# Reading a nanobody interface on a staphylococcal PqqD family protein

The nanobody covered a patch of a Staphylococcus PqqD family protein where strands lay beside helices. The patch offered backbone for hydrogen bonding, aromatic and aliphatic side chains for packing, and several acidic groups. All structures and outcomes below came from prediction, and no binding was measured.

Target sequence: MTLKKNLFVKYRTLNESGFLIKNNQAYQIDEVGILIWENIDGINNEEDIINIVSAKFNKEKKDIESDVKEFIKELYKNKLIE

Starting nanobody: EVQLVESGGGLVQPGGSLRLSCAASGVTFRNYVAGWFRQAPGKGREFVATHGAGYLRDRTNYADSVKGRFTISRDNAGNSVYLQMNSLRAEDTAVYYCLFRRAYGVRPLDAPDYWGQGTQVTVSS

Folding the sequences together gives this model.
Amino acid sequence: MTLKKNLFVKYRTLNESGFLIKNNQAYQIDEVGILIWENIDGINNEEDIINIVSAKFNKEKKDIESDVKEFIKELYKNKLIE
Amino acid sequence: EVQLVESGGGLVQPGGSLRLSCAASGVTFRNYVAGWFRQAPGKGREFVATHGAGYLRDRTNYADSVKGRFTISRDNAGNSVYLQMNSLRAEDTAVYYCLFRRAYGVRPLDAPDYWGQGTQVTVSS
């Protein structure tokens, strides 16, 4: 199942922080979150995102998998992805 | 809601050791930088130590005055953060506060810092 951004979310970056804005709600994400968000493109699924994070930060999948899944779950919870 | 409970303070002789604990509820340990600050009477709250958030940010930082004597750690299975204080000195006497600051994950921009109520550490002969 591929991951898709909510079309009404605005995304901006400043220094090492990313910002997601939906309606009157604003959220900050760090460099890992930026990588995840930028690779949610309607093509990648969750496993693809895990592989991308693992490769970028040179970490074993088992060491980062649960954190990536939790981040994606938070994106769903806040309706930032569909 | 978030609740932080510090424990482990007390009276100790110079050169002695204490271990402070901070148990957090209502948050996940991964999403927060955990730290310790202290405040001596009549002084401002000063930084002691932090433990970074998440698997990719396992860094620890210490105030120069405590380096080599204090060690911050976190419980892998729980929402607890610890401060091991060795070689205690009179100038370490203070109320010690734990801090949780949301620094990882999808962070609401208006998320507050959370502070414990403090635990007294007294280093006296």

Numbering is sequential along each chain and follows no antibody scheme. Initially, the binder's CDR3 ran along target strand residues A26 to Q28 and reached the helix carrying F71 and E74, while CDR1 and CDR2 met that helix around D67 and E74. Each mutant carried substitutions in the binder and was compared with the running best, at first the starting design.

## 1. Position 107

When R to H at position 107 was introduced, the predicted verdict for binding was impairment. In CDR3, R107 had packed on target Q28 and hydrogen-bonded to it, including backbone to backbone. The mutant could not be placed reliably, but the shorter histidine may have lacked the necessary reach.

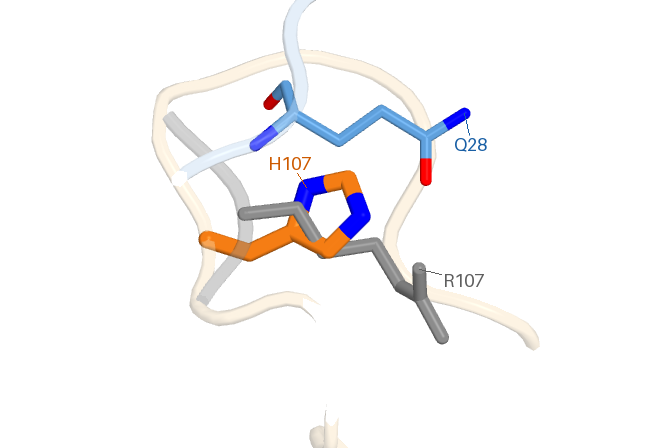
R to H at position 107 beside target Q28, with the old side chain gray, the new one orange and target residues blue. Dashes in these pictures mark polar contacts in a single prediction; the discussion ignores those that don't recur across predictions.

## 2. Positions 56, 106 and 109

Per the model, L to I at position 56, V to I at 106 and L to F at 109 probably impaired recognition. L56 in CDR2 had lacked a steady partner. In CDR3, V106 had nestled among target Y27, F71, E74 and L75, and L109 against F19, A26 and Q28. Extra bulk may have crowded these sites, though the mutant's pose was uncertain.

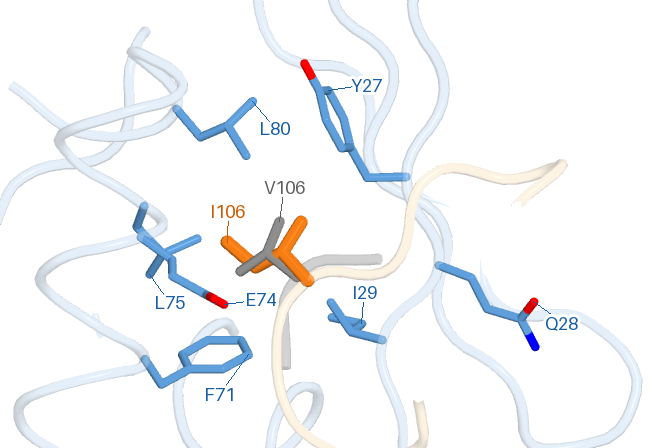
V to I at position 106 near target Y27, F71, E74 and L75.

## 3. Positions 55, 56 and 108

With Y to D at position 55, L to N at 56 and P to Y at 108, predicted engagement was far worse than for the running best. Y55 had rested on target D67, and P108 on Y27. No dependable pose emerged. Repulsion from D67 and loss of proline's rigidity were both plausible causes.

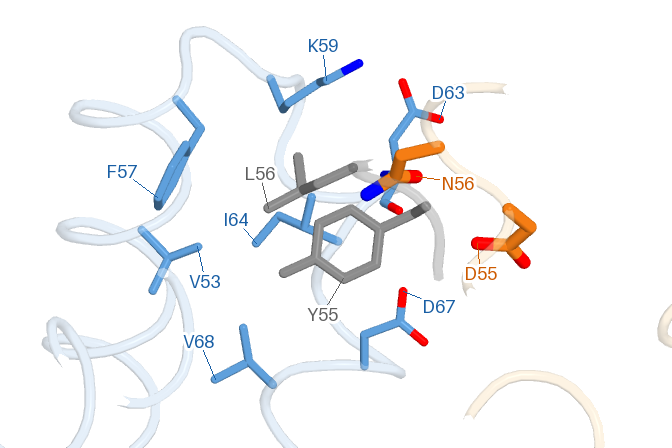
Y to D at position 55 and L to N at 56, overlaid on the earlier pose near target F57, I64 and D67.

## 4. Positions 104, 106 and 109

For this binder, Y to F at position 104, V to T at 106 and L to I at 109 hindered predicted binding. Y104 had only grazed target D30, whereas the other two made substantial contacts. Threonine may have been too polar for valine's largely hydrophobic site, but the uncertain pose left this unresolved.

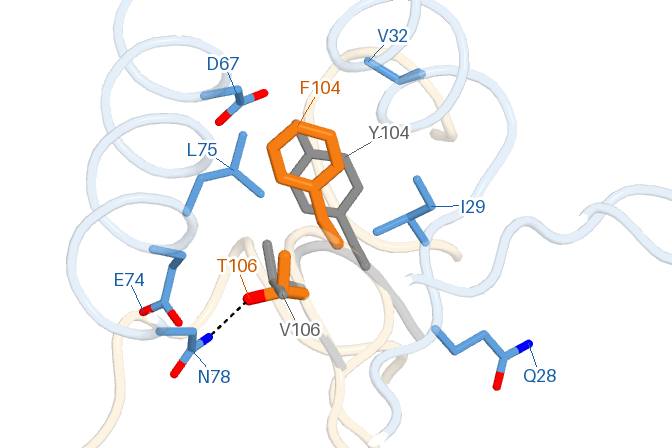
V to T at position 106 and Y to F at 104 near target Q28, V32, E74 and L75.

## 5. Position 55

Introduced into the running best, Y to N at position 55 produced little net change in predicted binding. Side-chain packing on target D67 gave way to packing on D63 and hydrogen bonds with both residues. Binder L56 also reached target I64, and binder R57 paired with target D30. The new contacts apparently only offset the lost ring.

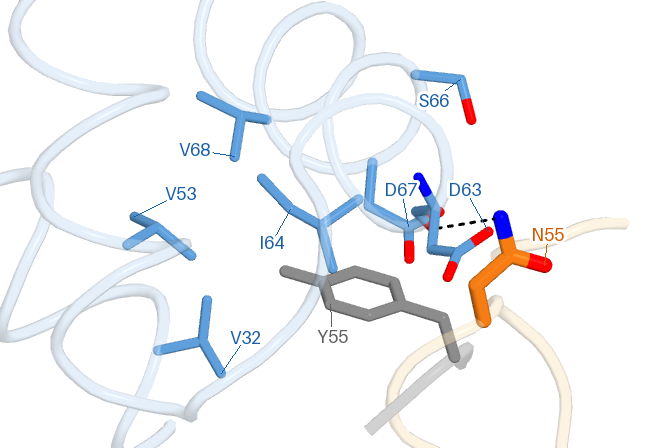
Y to N at position 55 near target D63, I64 and D67.

## 6. Position 56

Next to the running best, the mutant with L to H at position 56 was predicted to bind better. Leucine had made no lasting contact, and histidine just brushed target D30. A polar ring may have suited this acidic neighbor, though so light a contact explained little. This mutant became the running best.

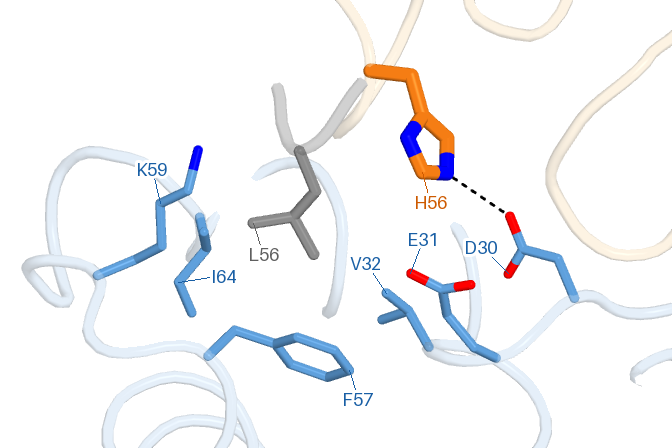
L to H at position 56 near target D30, E31 and V32.

## 7. Position 106

When V to F at position 106 was introduced, the computed verdict was severe impairment. The ring kept valine's packing partners and added target N78 and L80, but the backbone hydrogen bond to E74 vanished. Binder R30, N31 and R107 also lost contacts, although R57 and Y104 gained hydrogen bonds. The bulky ring probably displaced the binder, so touching more residues did not mean fitting better.

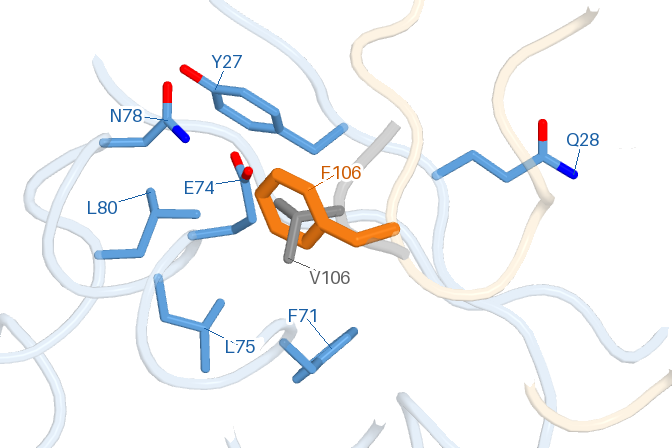
V to F at position 106 among target Y27, F71, E74, L75, N78 and L80.

## 8. Positions 30, 31 and 55

Per the model, R to L at position 30, N to Y at 31 and Y to F at 55 probably left recognition intact. In CDR1, position 30 lost its contacts, including a salt bridge to target D67, while Y31 traded a hydrogen bond to E74 for packing and a bond to the F71 backbone. F55 extended from target V32 to V53, F57, K59 and I64. Gains and losses may have canceled.

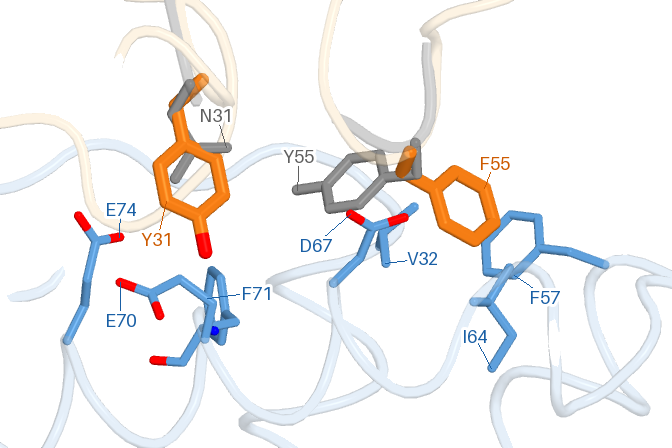
Y to F at position 55 and N to Y at 31 near target V32, F57, E70 and E74.

## 9. Position 30

With R to G at position 30, the target was engaged about as well as by the running best, according to the model. Contacts with target S66, D67 and E70 all disappeared. The salt bridge was evidently dispensable, as can happen when water competes for exposed charges.

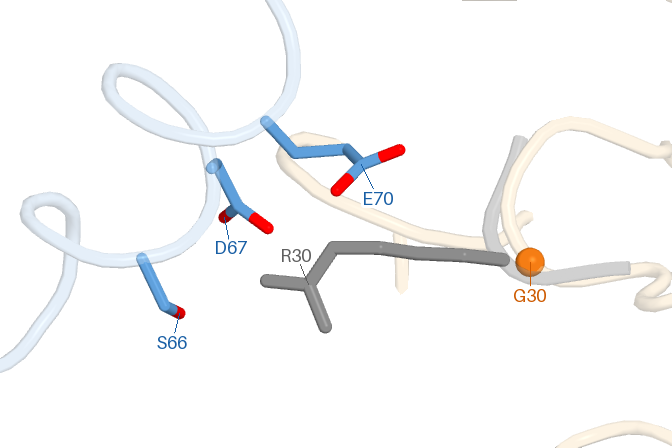
R to G at position 30 beside target S66, D67 and E70.

## 10. Position 104

For this binder, Y to W at position 104 helped predicted binding. Tyrosine had merely skimmed target D30, but tryptophan packed on D30, V32, D67 and F71 and hydrogen-bonded to the D67 backbone. Its larger ring probably filled unused space. Binder Y55 gained target V53, binder N31 switched from E74 to E70, and R30 shed some contacts. This became the running best.

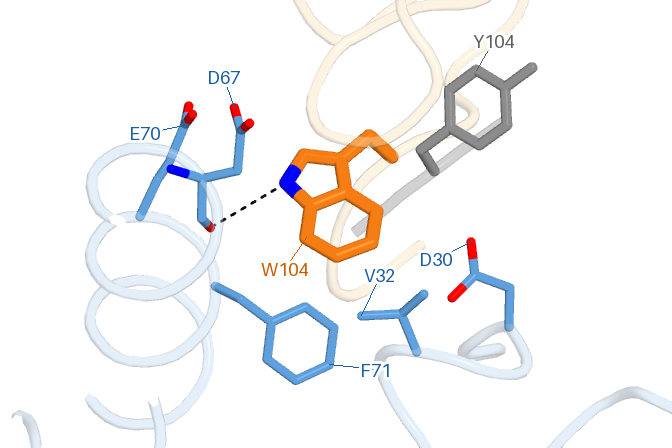
Y to W at position 104 among target D30, V32, D67 and F71.

## 11. Position 31

Introduced into the running best, N to R at position 31 produced a large predicted loss in binding. A hydrogen bond to target E70 became salt bridges with E70 and E74, while binder Y55 left target V53 and gained a bond to D67. The contacts did not readily explain the loss, and complementary charge alone was clearly insufficient.

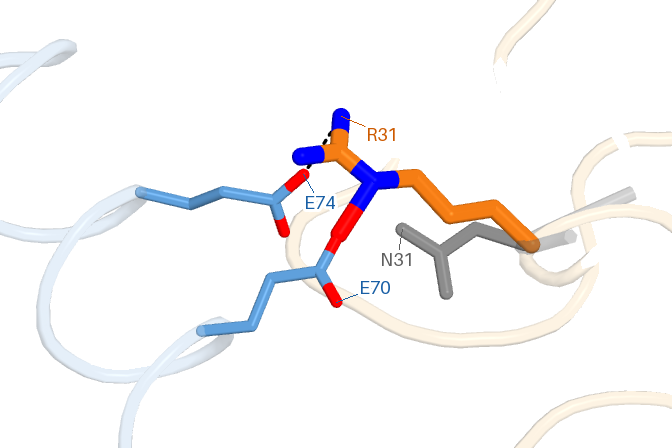
N to R at position 31 beside target E70 and E74.

## 12. Positions 105, 107 and 110

Next to the running best, the mutant with G to R at position 105, R to K at 107 and D to P at 110 bound far worse in the model. Where glycine had lain lightly against the target, R105 formed salt bridges with D67 and E74. K107 lost a hydrogen bond to target Q28, and position 110 remained without a partner. Binder N31 and Y55 lost contacts too, suggesting that the new bulk shifted the binder.

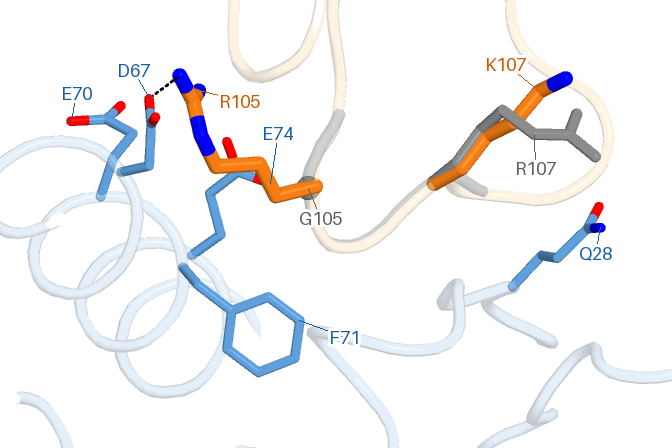
G to R at position 105 and R to K at 107 near target Q28, D67, F71 and E74.

## 13. Positions 54, 56 and 108

When G to R at position 54, H to F at 56 and P to E at 108 were introduced, the predicted verdict was severe impairment. R54 turned a faint contact with target D67 into salt bridges with D67 and E70. F56 packed on target V32 and F57 but gave up the hydrogen bond histidine had by then formed with D30. E108 stayed on target Y27. Binder Y55, W104 and R107 each lost some packing, possibly outweighing the additions.

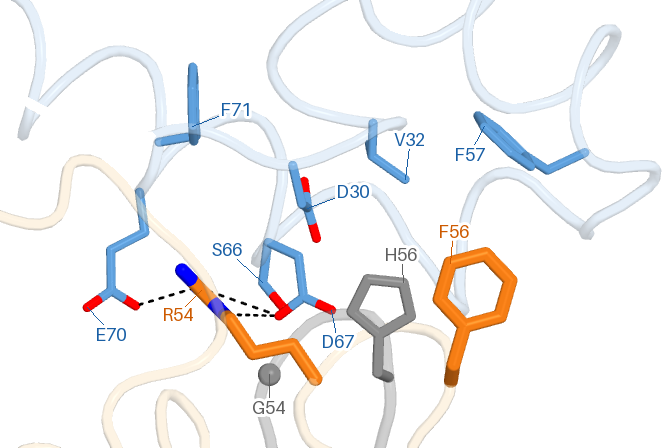
H to F at position 56 and G to R at 54 near target D30, V32, D67 and E70.

## 14. Positions 53, 55 and 103

Per the model, A to G at position 53, Y to F at 55 and A to G at 103 probably enhanced recognition. F55 kept tyrosine's packing on target V32, V53, F57, I64 and D67 and added K59. Neither 53 nor 103 made steady contact, before or after. Dropping the hydroxyl may have suited this hydrophobic patch, or the glycines may have relaxed the loops. All three were carried into the new running best.

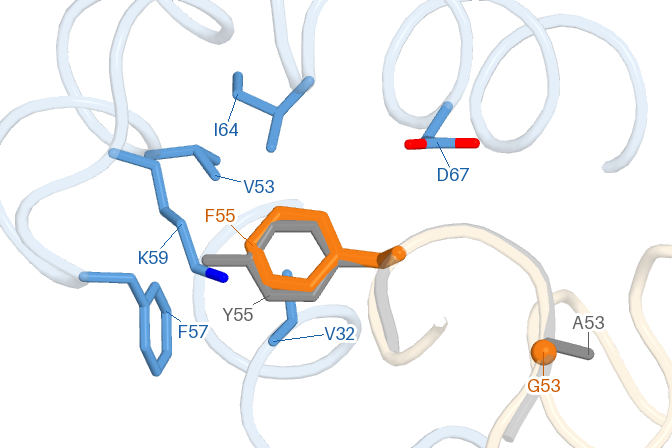
Y to F at position 55 and A to G at 53 near target V32, V53, F57 and I64.

## 15. Position 101

With R to Q at position 101, predicted engagement matched that of the running best. Neither side chain at this CDR3 position held on to the target, so the charge probably mattered little.

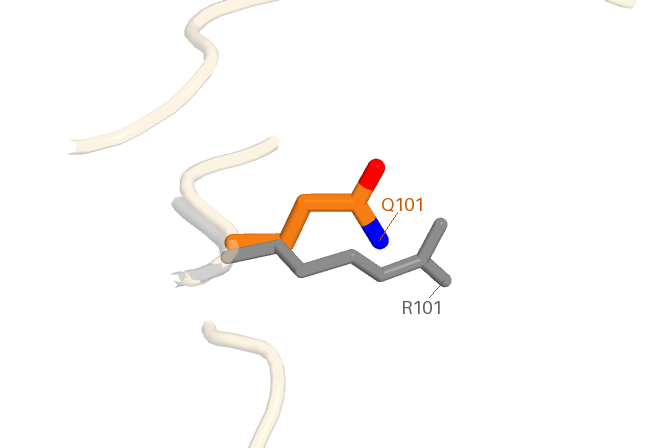
R to Q at position 101, with no target residue close enough to draw.

## 16. Position 102

For this binder, R to Q at position 102 was predicted to be roughly binding-neutral. The salt bridge to target E74 disappeared, while binder D58 formed one with target K59. Either the first bridge contributed little or the second compensated.

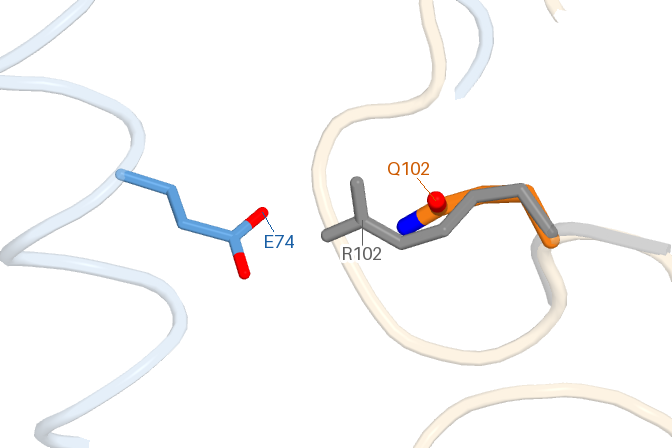
R to Q at position 102 beside target E74.

## 17. Positions 54, 102 and 109

Introduced into the running best, G to R at position 54, R to I at 102 and L to A at 109 produced a large computed loss in binding. R54 again paired with target D67 and E70, and I102 left E74. A109 kept its hold on target A26 but no longer reached F19. Binder W104 lost target D30, and P108 lost Y27. Crowding at 54 and reduced packing at 109 were both possible causes.

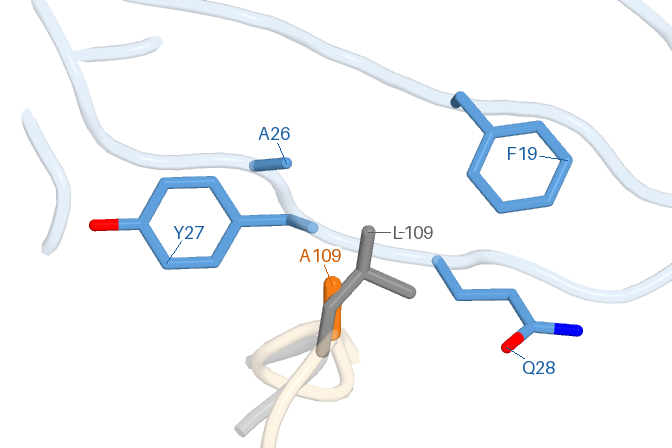
L to A at position 109 near target F19, A26 and Y27.

## 18. Positions 31, 59 and 105

Next to the running best, the mutant with N to S at position 31, R to Y at 59 and G to A at 105 was predicted to bind worse. S31 preserved the hydrogen bond to target E70, and Y59 lost a faint contact with target E31. A105 packed on target F71, and binder V106 gained I29. These modest changes left the cause unclear, though space at 105 may have been tight.

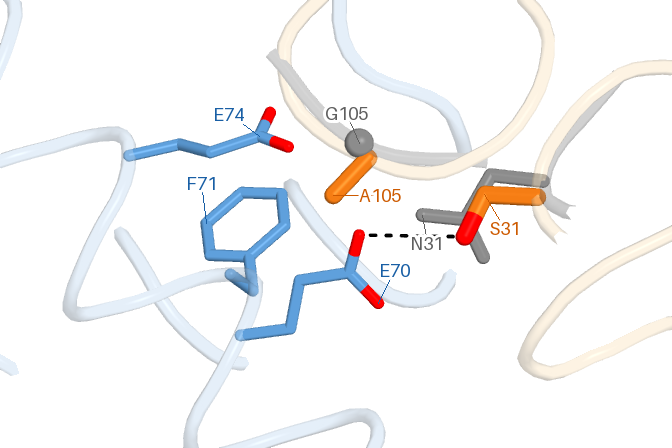
G to A at position 105 and N to S at 31 near target E70, F71 and E74.

## What the predictions favored

The best design was mutant 14, which combined A to G at position 53, Y to F at 55, L to H at 56, Y to W at 104 and A to G at 103. It was predicted to bind far better than the start, with a confidently modelled interface.

Final nanobody: EVQLVESGGGLVQPGGSLRLSCAASGVTFRNYVAGWFRQAPGKGREFVATHGGGFHRDRTNYADSVKGRFTISRDNAGNSVYLQMNSLRAEDTAVYYCLFRRGWGVRPLDAPDYWGQGTQVTVSS

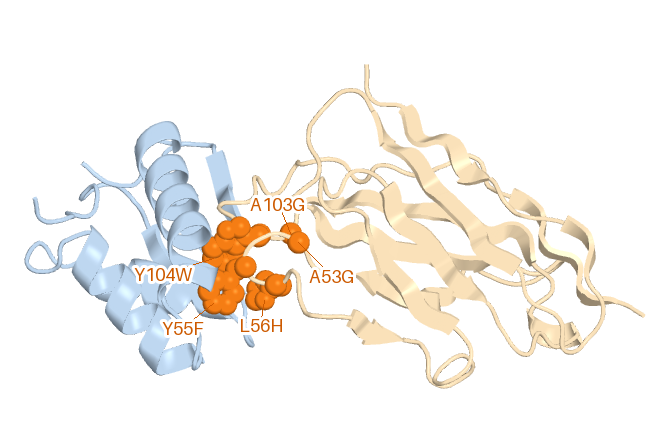
The final complex, with the target pale blue, the binder pale orange and side chains that differ from the start as orange spheres.

The predictions favored aromatic rings at binder positions 55 and 104: phenylalanine over target V32, V53, F57 and I64, and tryptophan between V32 and F71. They also favored polar histidine at 56 beside target D30 and compact valine at 106 against Y27, F71 and L75. Along the target strand, the best design retained R107, P108 and L109, with backbone hydrogen bonds to Q28 and A26 and packing on Y27 and F19.

The binder's arginines at 30, 101 and 102 were individually replaceable, and new salt bridges to the acidic helix never accompanied a better prediction. The main things to avoid were phenylalanine at 106 and arginine at 31. Keeping glycine at 54 and 105 also looked prudent, although those positions were changed only alongside others.